User: The target is an anti-sigma factor antagonist from Streptomyces.

Target sequence: MTDSISVAKVTVELDVSTAGAMRKMLVDLVKQGRFFLVVDLTGVDHVDSTGVGVFIGVLKRIRAHDGALALVLTSDGVLRYFRWAGLTKVFPIFGTVDTAVEFLGREVPNAHA

Starting nanobody: EVQLVESGGGLVKPGGSLRLSCAASGFTLRRYAMAWFRQAPGKEREFVSAISAVDKTQYADSVKGRFTISRDNAKNSLYLQMNSLRAEDTAVYYCAATLYNPDDLSPPDTYDYWGQGTLVTVSS

Model: Every structure and binding outcome here is computed, and none is measured.

User: Say we engineer V54I+N101Q into the binder, numbering each chain sequentially. Is the prediction a gain, a loss, or no real change in binding?

Model: A predicted gain, and both replacements are kept. In CDR2, I54 retains valine's contacts with target T99, E102 and F103 and the backbone hydrogen bond to R106, and now also rests against R106. In CDR3, Q101 holds target I93 and F94 as asparagine does. Binder D112 also gains a salt bridge to target R83. Fuller packing may help, but neither replacement is tested alone.

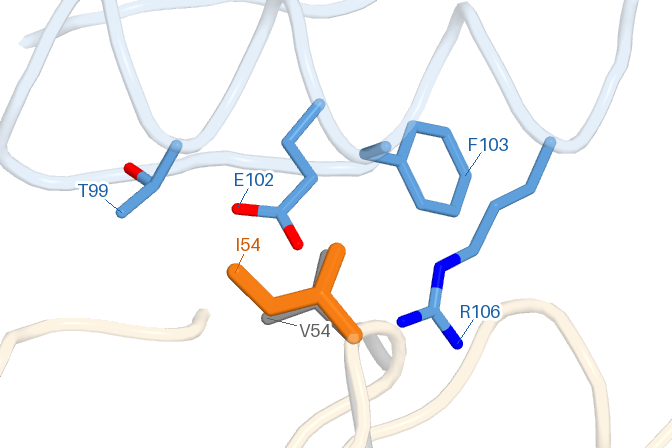
V54I, with the old side chain in gray, the new in orange, and target T99, E102, F103 and R106 in blue. The close-ups each come from a single predicted structure, whose polar contacts are dashed; the text counts only contacts that most of the models share.

User: Can R30K+Y113L be regarded as beneficial for engagement of the target?

Model: No, it is predicted to be highly detrimental. In CDR1, R30 forms a salt bridge with target E107, while CDR3's Y113 lies against target K89. The variant cannot be placed reliably on the target. Preserving charge and hydrophobic character is apparently not enough at one or both positions.

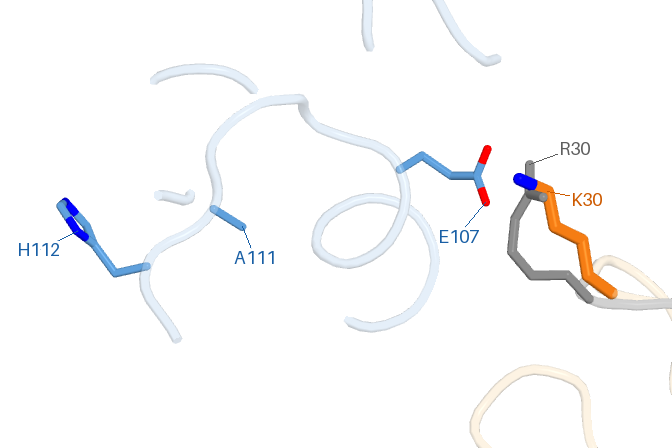
R30K beside target E107, A111 and H112.

User: Say whether I54V+T98G+L99G+Q101G hurts or helps predicted binding.

Model: It hurts badly. Binder L99 normally nestles against the target loop from K89 to P92, and both it and Q101 pair their backbones with target I93. No dependable pose remains. Three glycines strip away side chains and probably loosen CDR3, though their effect is mixed with the return to V54.

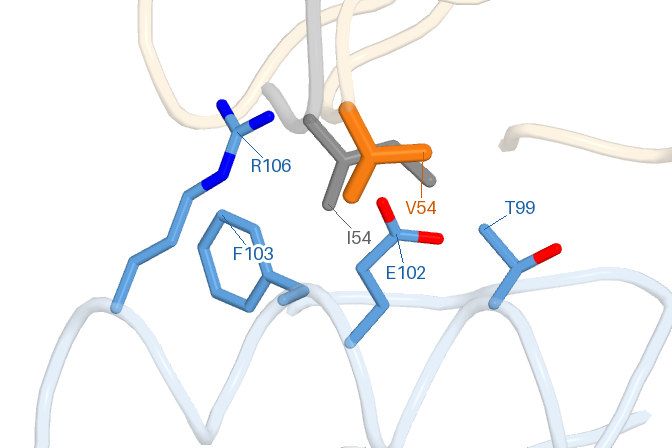
I54V among target T99, E102, F103 and R106.

User: Suppose the binder carries R31G+K56E. Gain, loss, or no real change?

Model: A predicted loss. In CDR1, R31 leans on target F103 and forms a salt bridge with E107, whereas glycine only grazes P92 and F103. In CDR2, K56 hardly reaches target T99, and glutamate there puts a negative charge near target E102. Both replacements plausibly suit this acidic patch poorly.

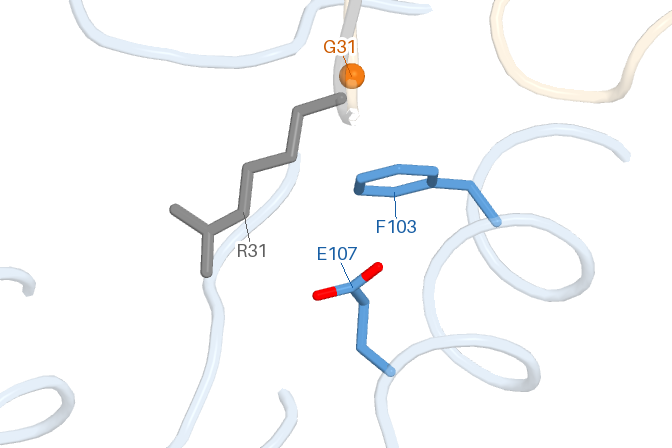
R31G next to target F103 and E107.

User: Is R31S+D103P beneficial for engaging the target?

Model: No, it is predicted to be detrimental. Binder S31 still meets target F103 but lacks the salt bridge to E107. In CDR3, proline gives up the faint contact of D103 with target T96. The missing arginine is again a likely cause, although proline could also distort the loop.

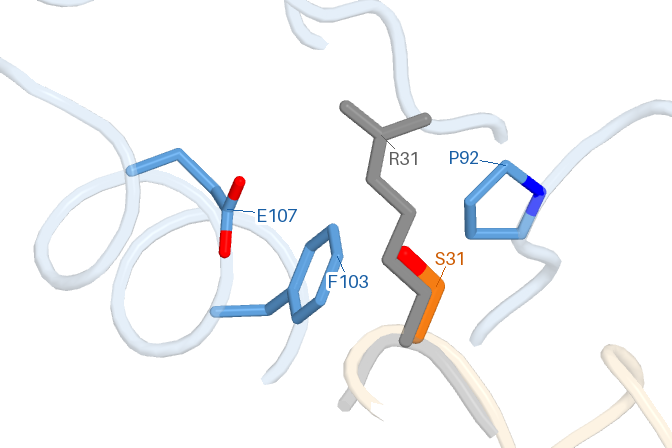
R31S with target P92, F103 and E107.

User: Does A53L+L99G+Q101I+T110E hurt or help?

Model: It hurts predicted binding severely. All four binder positions normally touch the target: A53 at F103 and R106, L99 along K89 to I93, Q101 at I93 and F94, and T110 at R83. The variant has no trustworthy pose, so the blame cannot be apportioned.

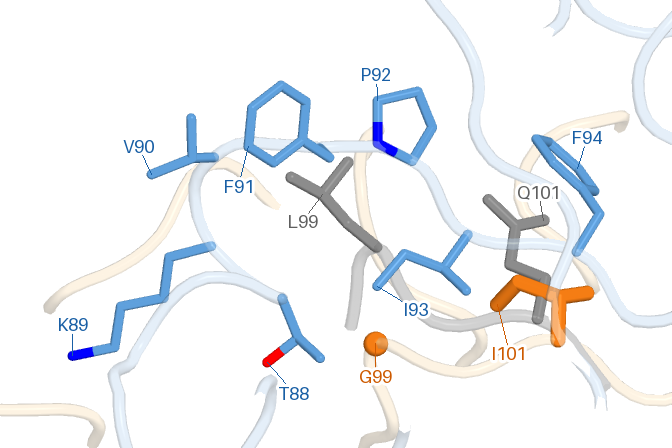
L99G+Q101I along target T88 to F94.

User: Say we introduce I54V+Q58H+Q101T+P107E. Gain, loss, or no real change?

Model: A large predicted loss. Binder Q58 and P107 have no lasting target contacts to lose, but I54 sits on the target helix and Q101 pairs with target I93. The new arrangement is too uncertain to read. Branched threonine or the removal of proline might alter the shape of CDR3.

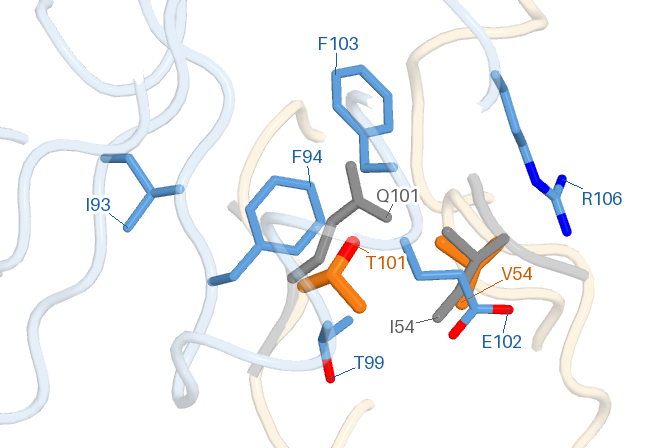
I54V+Q101T with target I93, F94, T99, E102, F103 and R106.

User: Can L99K+Y100F be considered beneficial?

Model: No, it is predicted to be strongly detrimental. Binder L99 fits against the target loop, and Y100 against target L79, T88 and I93. No convincing complex emerges. Lysine's charge beside nonpolar target V90, F91 and P92 is a reasonable suspect, but the tyrosine hydroxyl disappears too.

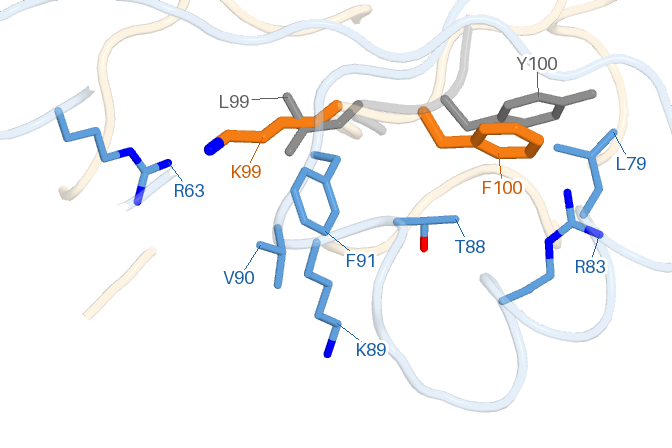
L99K+Y100F near target R63, L79, R83 and T88 to F91.

User: Say whether K56R+T57I hurts or helps binding.

Model: It helps in the prediction, and this becomes the best design so far. Where binder K56 only brushes target T99, R56 forms a salt bridge with target E102. Its CDR2 neighbor 57 makes no stable contact either way, and binder R31 loses its packing against target E107. Charge pairing is the likely benefit, consistent with the poorer variant containing K56E, though I57 may contribute.

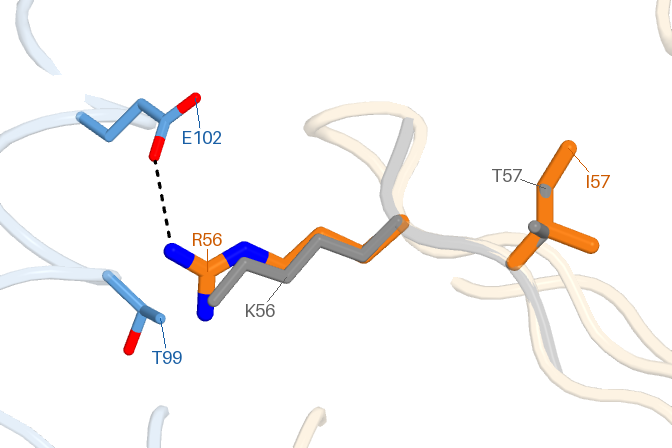
K56R+T57I beside target T99 and E102.

User: Say we add D109E+T110I. Gain, loss, or no real change?

Model: No real change is predicted, so the pair is not kept. In CDR3, E109 preserves the backbone hydrogen bond to target R83, while I110 loses its own and only skims that residue. The bond from binder position 110 seems dispensable here.

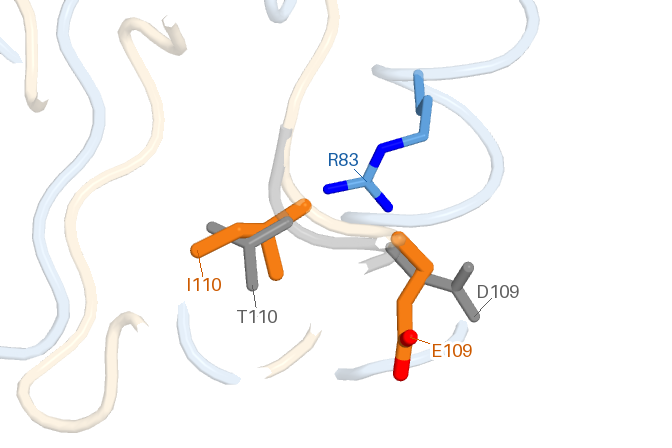
D109E+T110I next to target R83.

User: Can D112A be regarded as beneficial?

Model: No, it is detrimental in the model. In CDR3, D112 hydrogen-bonds to target T88 and rests against K89. Alanine keeps only the K89 contact, suggesting that the carboxylate is useful beside this polar, basic patch.

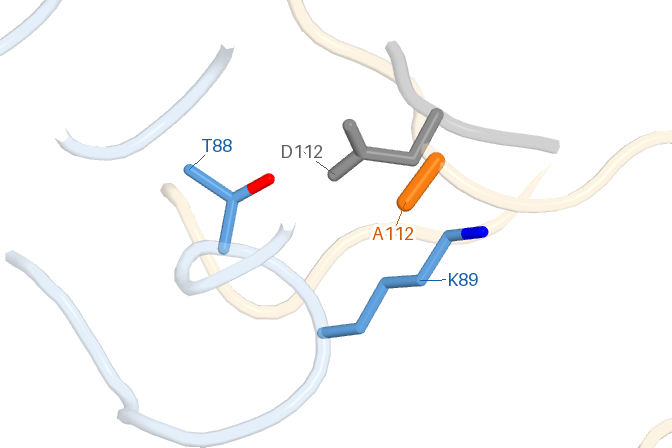
D112A with target T88 and K89.

User: Does L99Y+P102S hurt or help?

Model: It hurts greatly, by prediction. Binder L99 lies against target K89 to P92, while P102 scarcely meets target G95. The variant finds no reliable placement. Tyrosine may be too bulky for leucine's spot, or losing proline may relax CDR3.

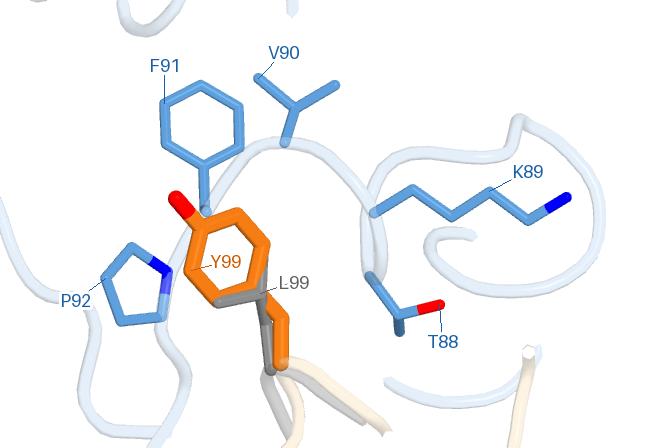
L99Y against target T88 to P92.

User: Suppose we make L99G alone. Gain, loss, or no real change?

Model: A large predicted loss. Glycine keeps the backbone bond to target I93 and adds one to T88, and binder Y32 gains a hydrogen bond to the backbone of target K89. Yet leucine's packing against target K89, V90, F91 and P92 is gone. This isolates the leucine as important, and extra hydrogen bonds apparently cannot replace its fit.

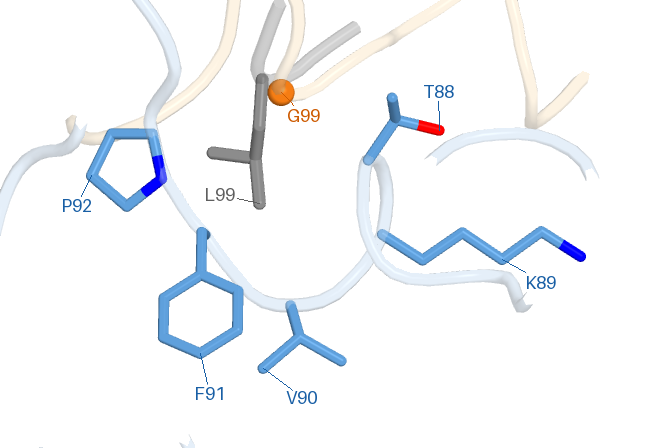
L99G beside target T88 to P92.

User: Is S52D beneficial for engagement of the target?

Model: Yes, it is predicted to be beneficial, and it joins the best design so far. Neither serine nor aspartate at this CDR2 position touches the target consistently, so the contacts do not explain the gain.

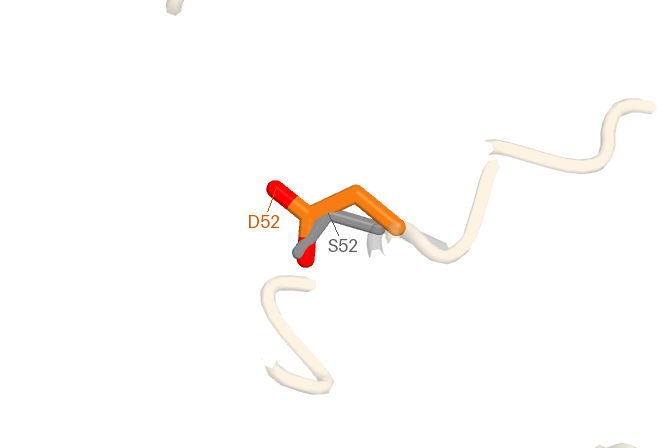
S52D, with no target residue close enough to be drawn.

User: Say whether T28I+D52N+D103E+T110I hurts or helps.

Model: It hurts predicted binding. Binder positions 28, 52 and 103 have no persistent contacts before or after. I110 loses the backbone bond to target R83, and binder Y100 no longer rests on target T88. Since T110I is tolerated alongside D109E, giving up D52 is a plausible cause, though unproven.

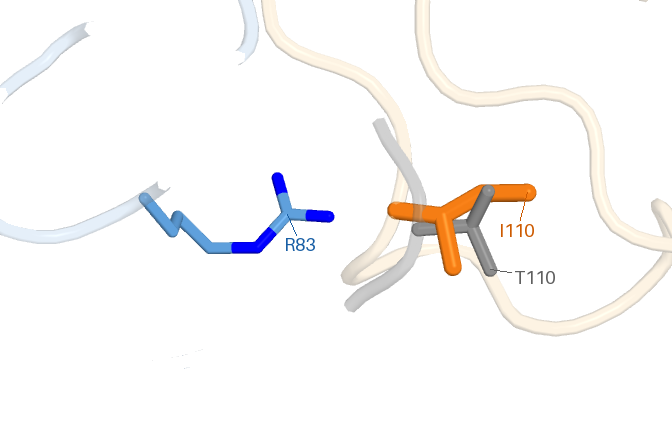
T110I near target R83.

User: Say we engineer D112A now that the binder has D52. Gain, loss, or no real change?

Model: A predicted loss again. Here binder D112 forms a salt bridge with target R83, hydrogen-bonds to T88 and lies against T88 and K89. Alanine retains just the K89 contact, and binder T110 also loses its bond to target R83. The aspartate seems to support a small polar network.

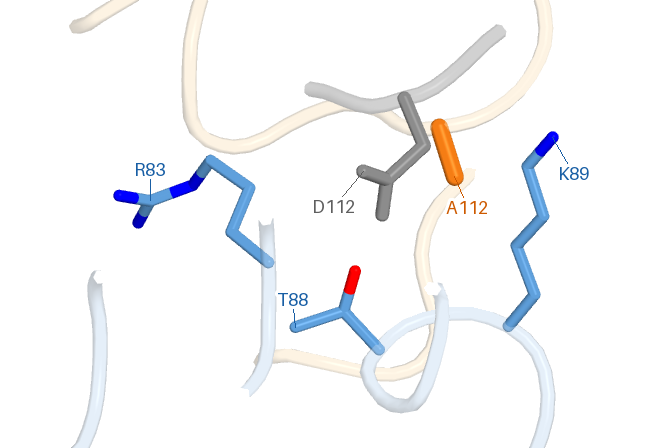
D112A among target R83, T88 and K89.

User: Can A53L+I54V+Q58H+T110L be regarded as beneficial?

Model: No, it is predicted to be very detrimental. Binder A53 and I54 both press on target F103 and bond through their backbones to R106, T110 bonds to target R83, and Q58 has no regular partner. No credible pose results. Both variants containing A53L fare very poorly, so leucine may crowd the target helix, but neither isolates it.

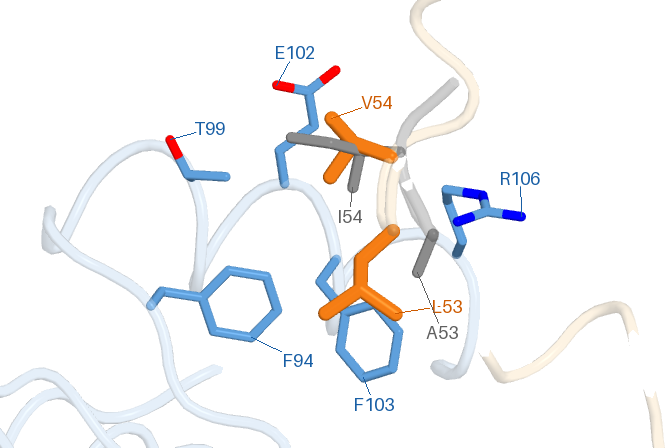
A53L+I54V with target F94, T99, E102, F103 and R106.

User: Does Y100D hurt or help?

Model: It hurts sharply in the prediction. Aspartate gains a salt bridge to target R83 and still touches T88, but loses the ring's contacts with L79 and I93. Binder T110 and D112 also lose their links to target R83. The new charge pair appears to displace existing bonds while leaving nonpolar surface uncovered.

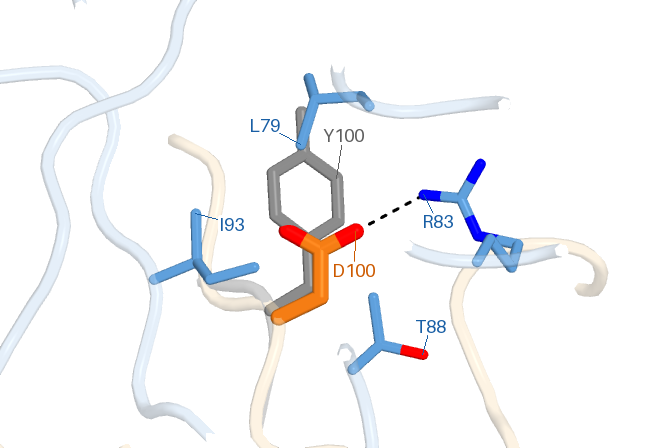
Y100D beside target L79, R83, T88 and I93.

User: Say we introduce Y100H+P107G+T110I+D112A. Gain, loss, or no real change?

Model: A predicted gain, and all four are kept. Binder H100 preserves the ring contacts with target L79, T88 and I93, and L99 gains a backbone bond to target T88. Binder G107, like proline, makes no lasting contact, I110 only grazes target R83, and A112 keeps only target K89. Because D112A alone is harmful twice, its companions seem to compensate, perhaps by letting CDR3 settle differently. No single replacement can take the credit.

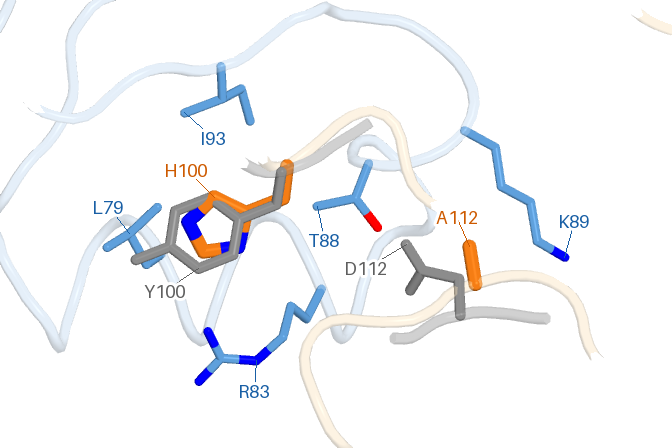
Y100H+D112A with target L79, R83, T88, K89 and I93.

User: Which design is best overall?

Model: The one carrying S52D+V54I+K56R+T57I+Y100H+N101Q+P107G+T110I+D112A. It is predicted to bind far better than the starting nanobody, with a confidently modelled interface.

Its sequence: EVQLVESGGGLVKPGGSLRLSCAASGFTLRRYAMAWFRQAPGKEREFVSAIDAIDRIQYADSVKGRFTISRDNAKNSLYLQMNSLRAEDTAVYYCAATLHQPDDLSGPDIYAYWGQGTLVTVSS

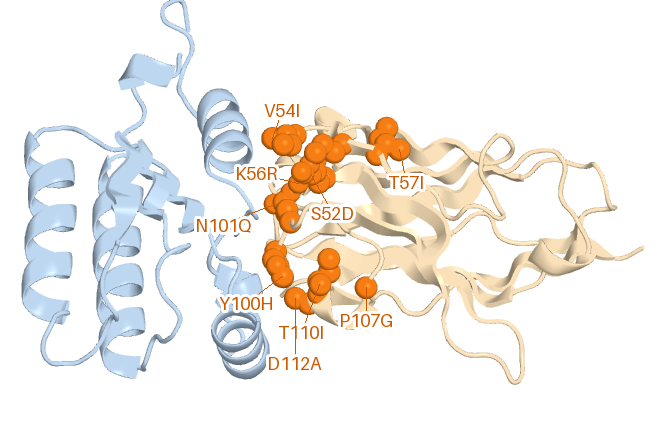
The whole final complex, with the target in pale blue, the binder in pale orange, and side chains that differ from the start as orange spheres.

User: What does this target want from a binder?

Model: The predictions favor a CDR3 that pairs its backbone with target I93 through positions 99 and 101 and covers the surrounding nonpolar surface. That means leucine at 99 against target K89 to P92, a ring such as histidine or tyrosine at 100 against target L79, T88 and I93, and glutamine or asparagine at 101 beside target F94.

Along the target helix, they favor alanine at binder 53 and isoleucine at 54 against target F103, surrounded by complementary charges: binder R30 and R31 for target E107, and binder D55 for target R106. Binder R56 can reach target E102, although that bridge is not among the final design's contacts. Binder D52 is favored for reasons the contacts do not reveal.

The predictions argue against glycine at binder 99, aspartate at 100 and, less directly, against losing R31, adding bulk at 53 or placing an acid at 56. Binder position 112 depends on context: aspartate beats alanine as a lone choice, and alanine is favored only together with the other CDR3 replacements.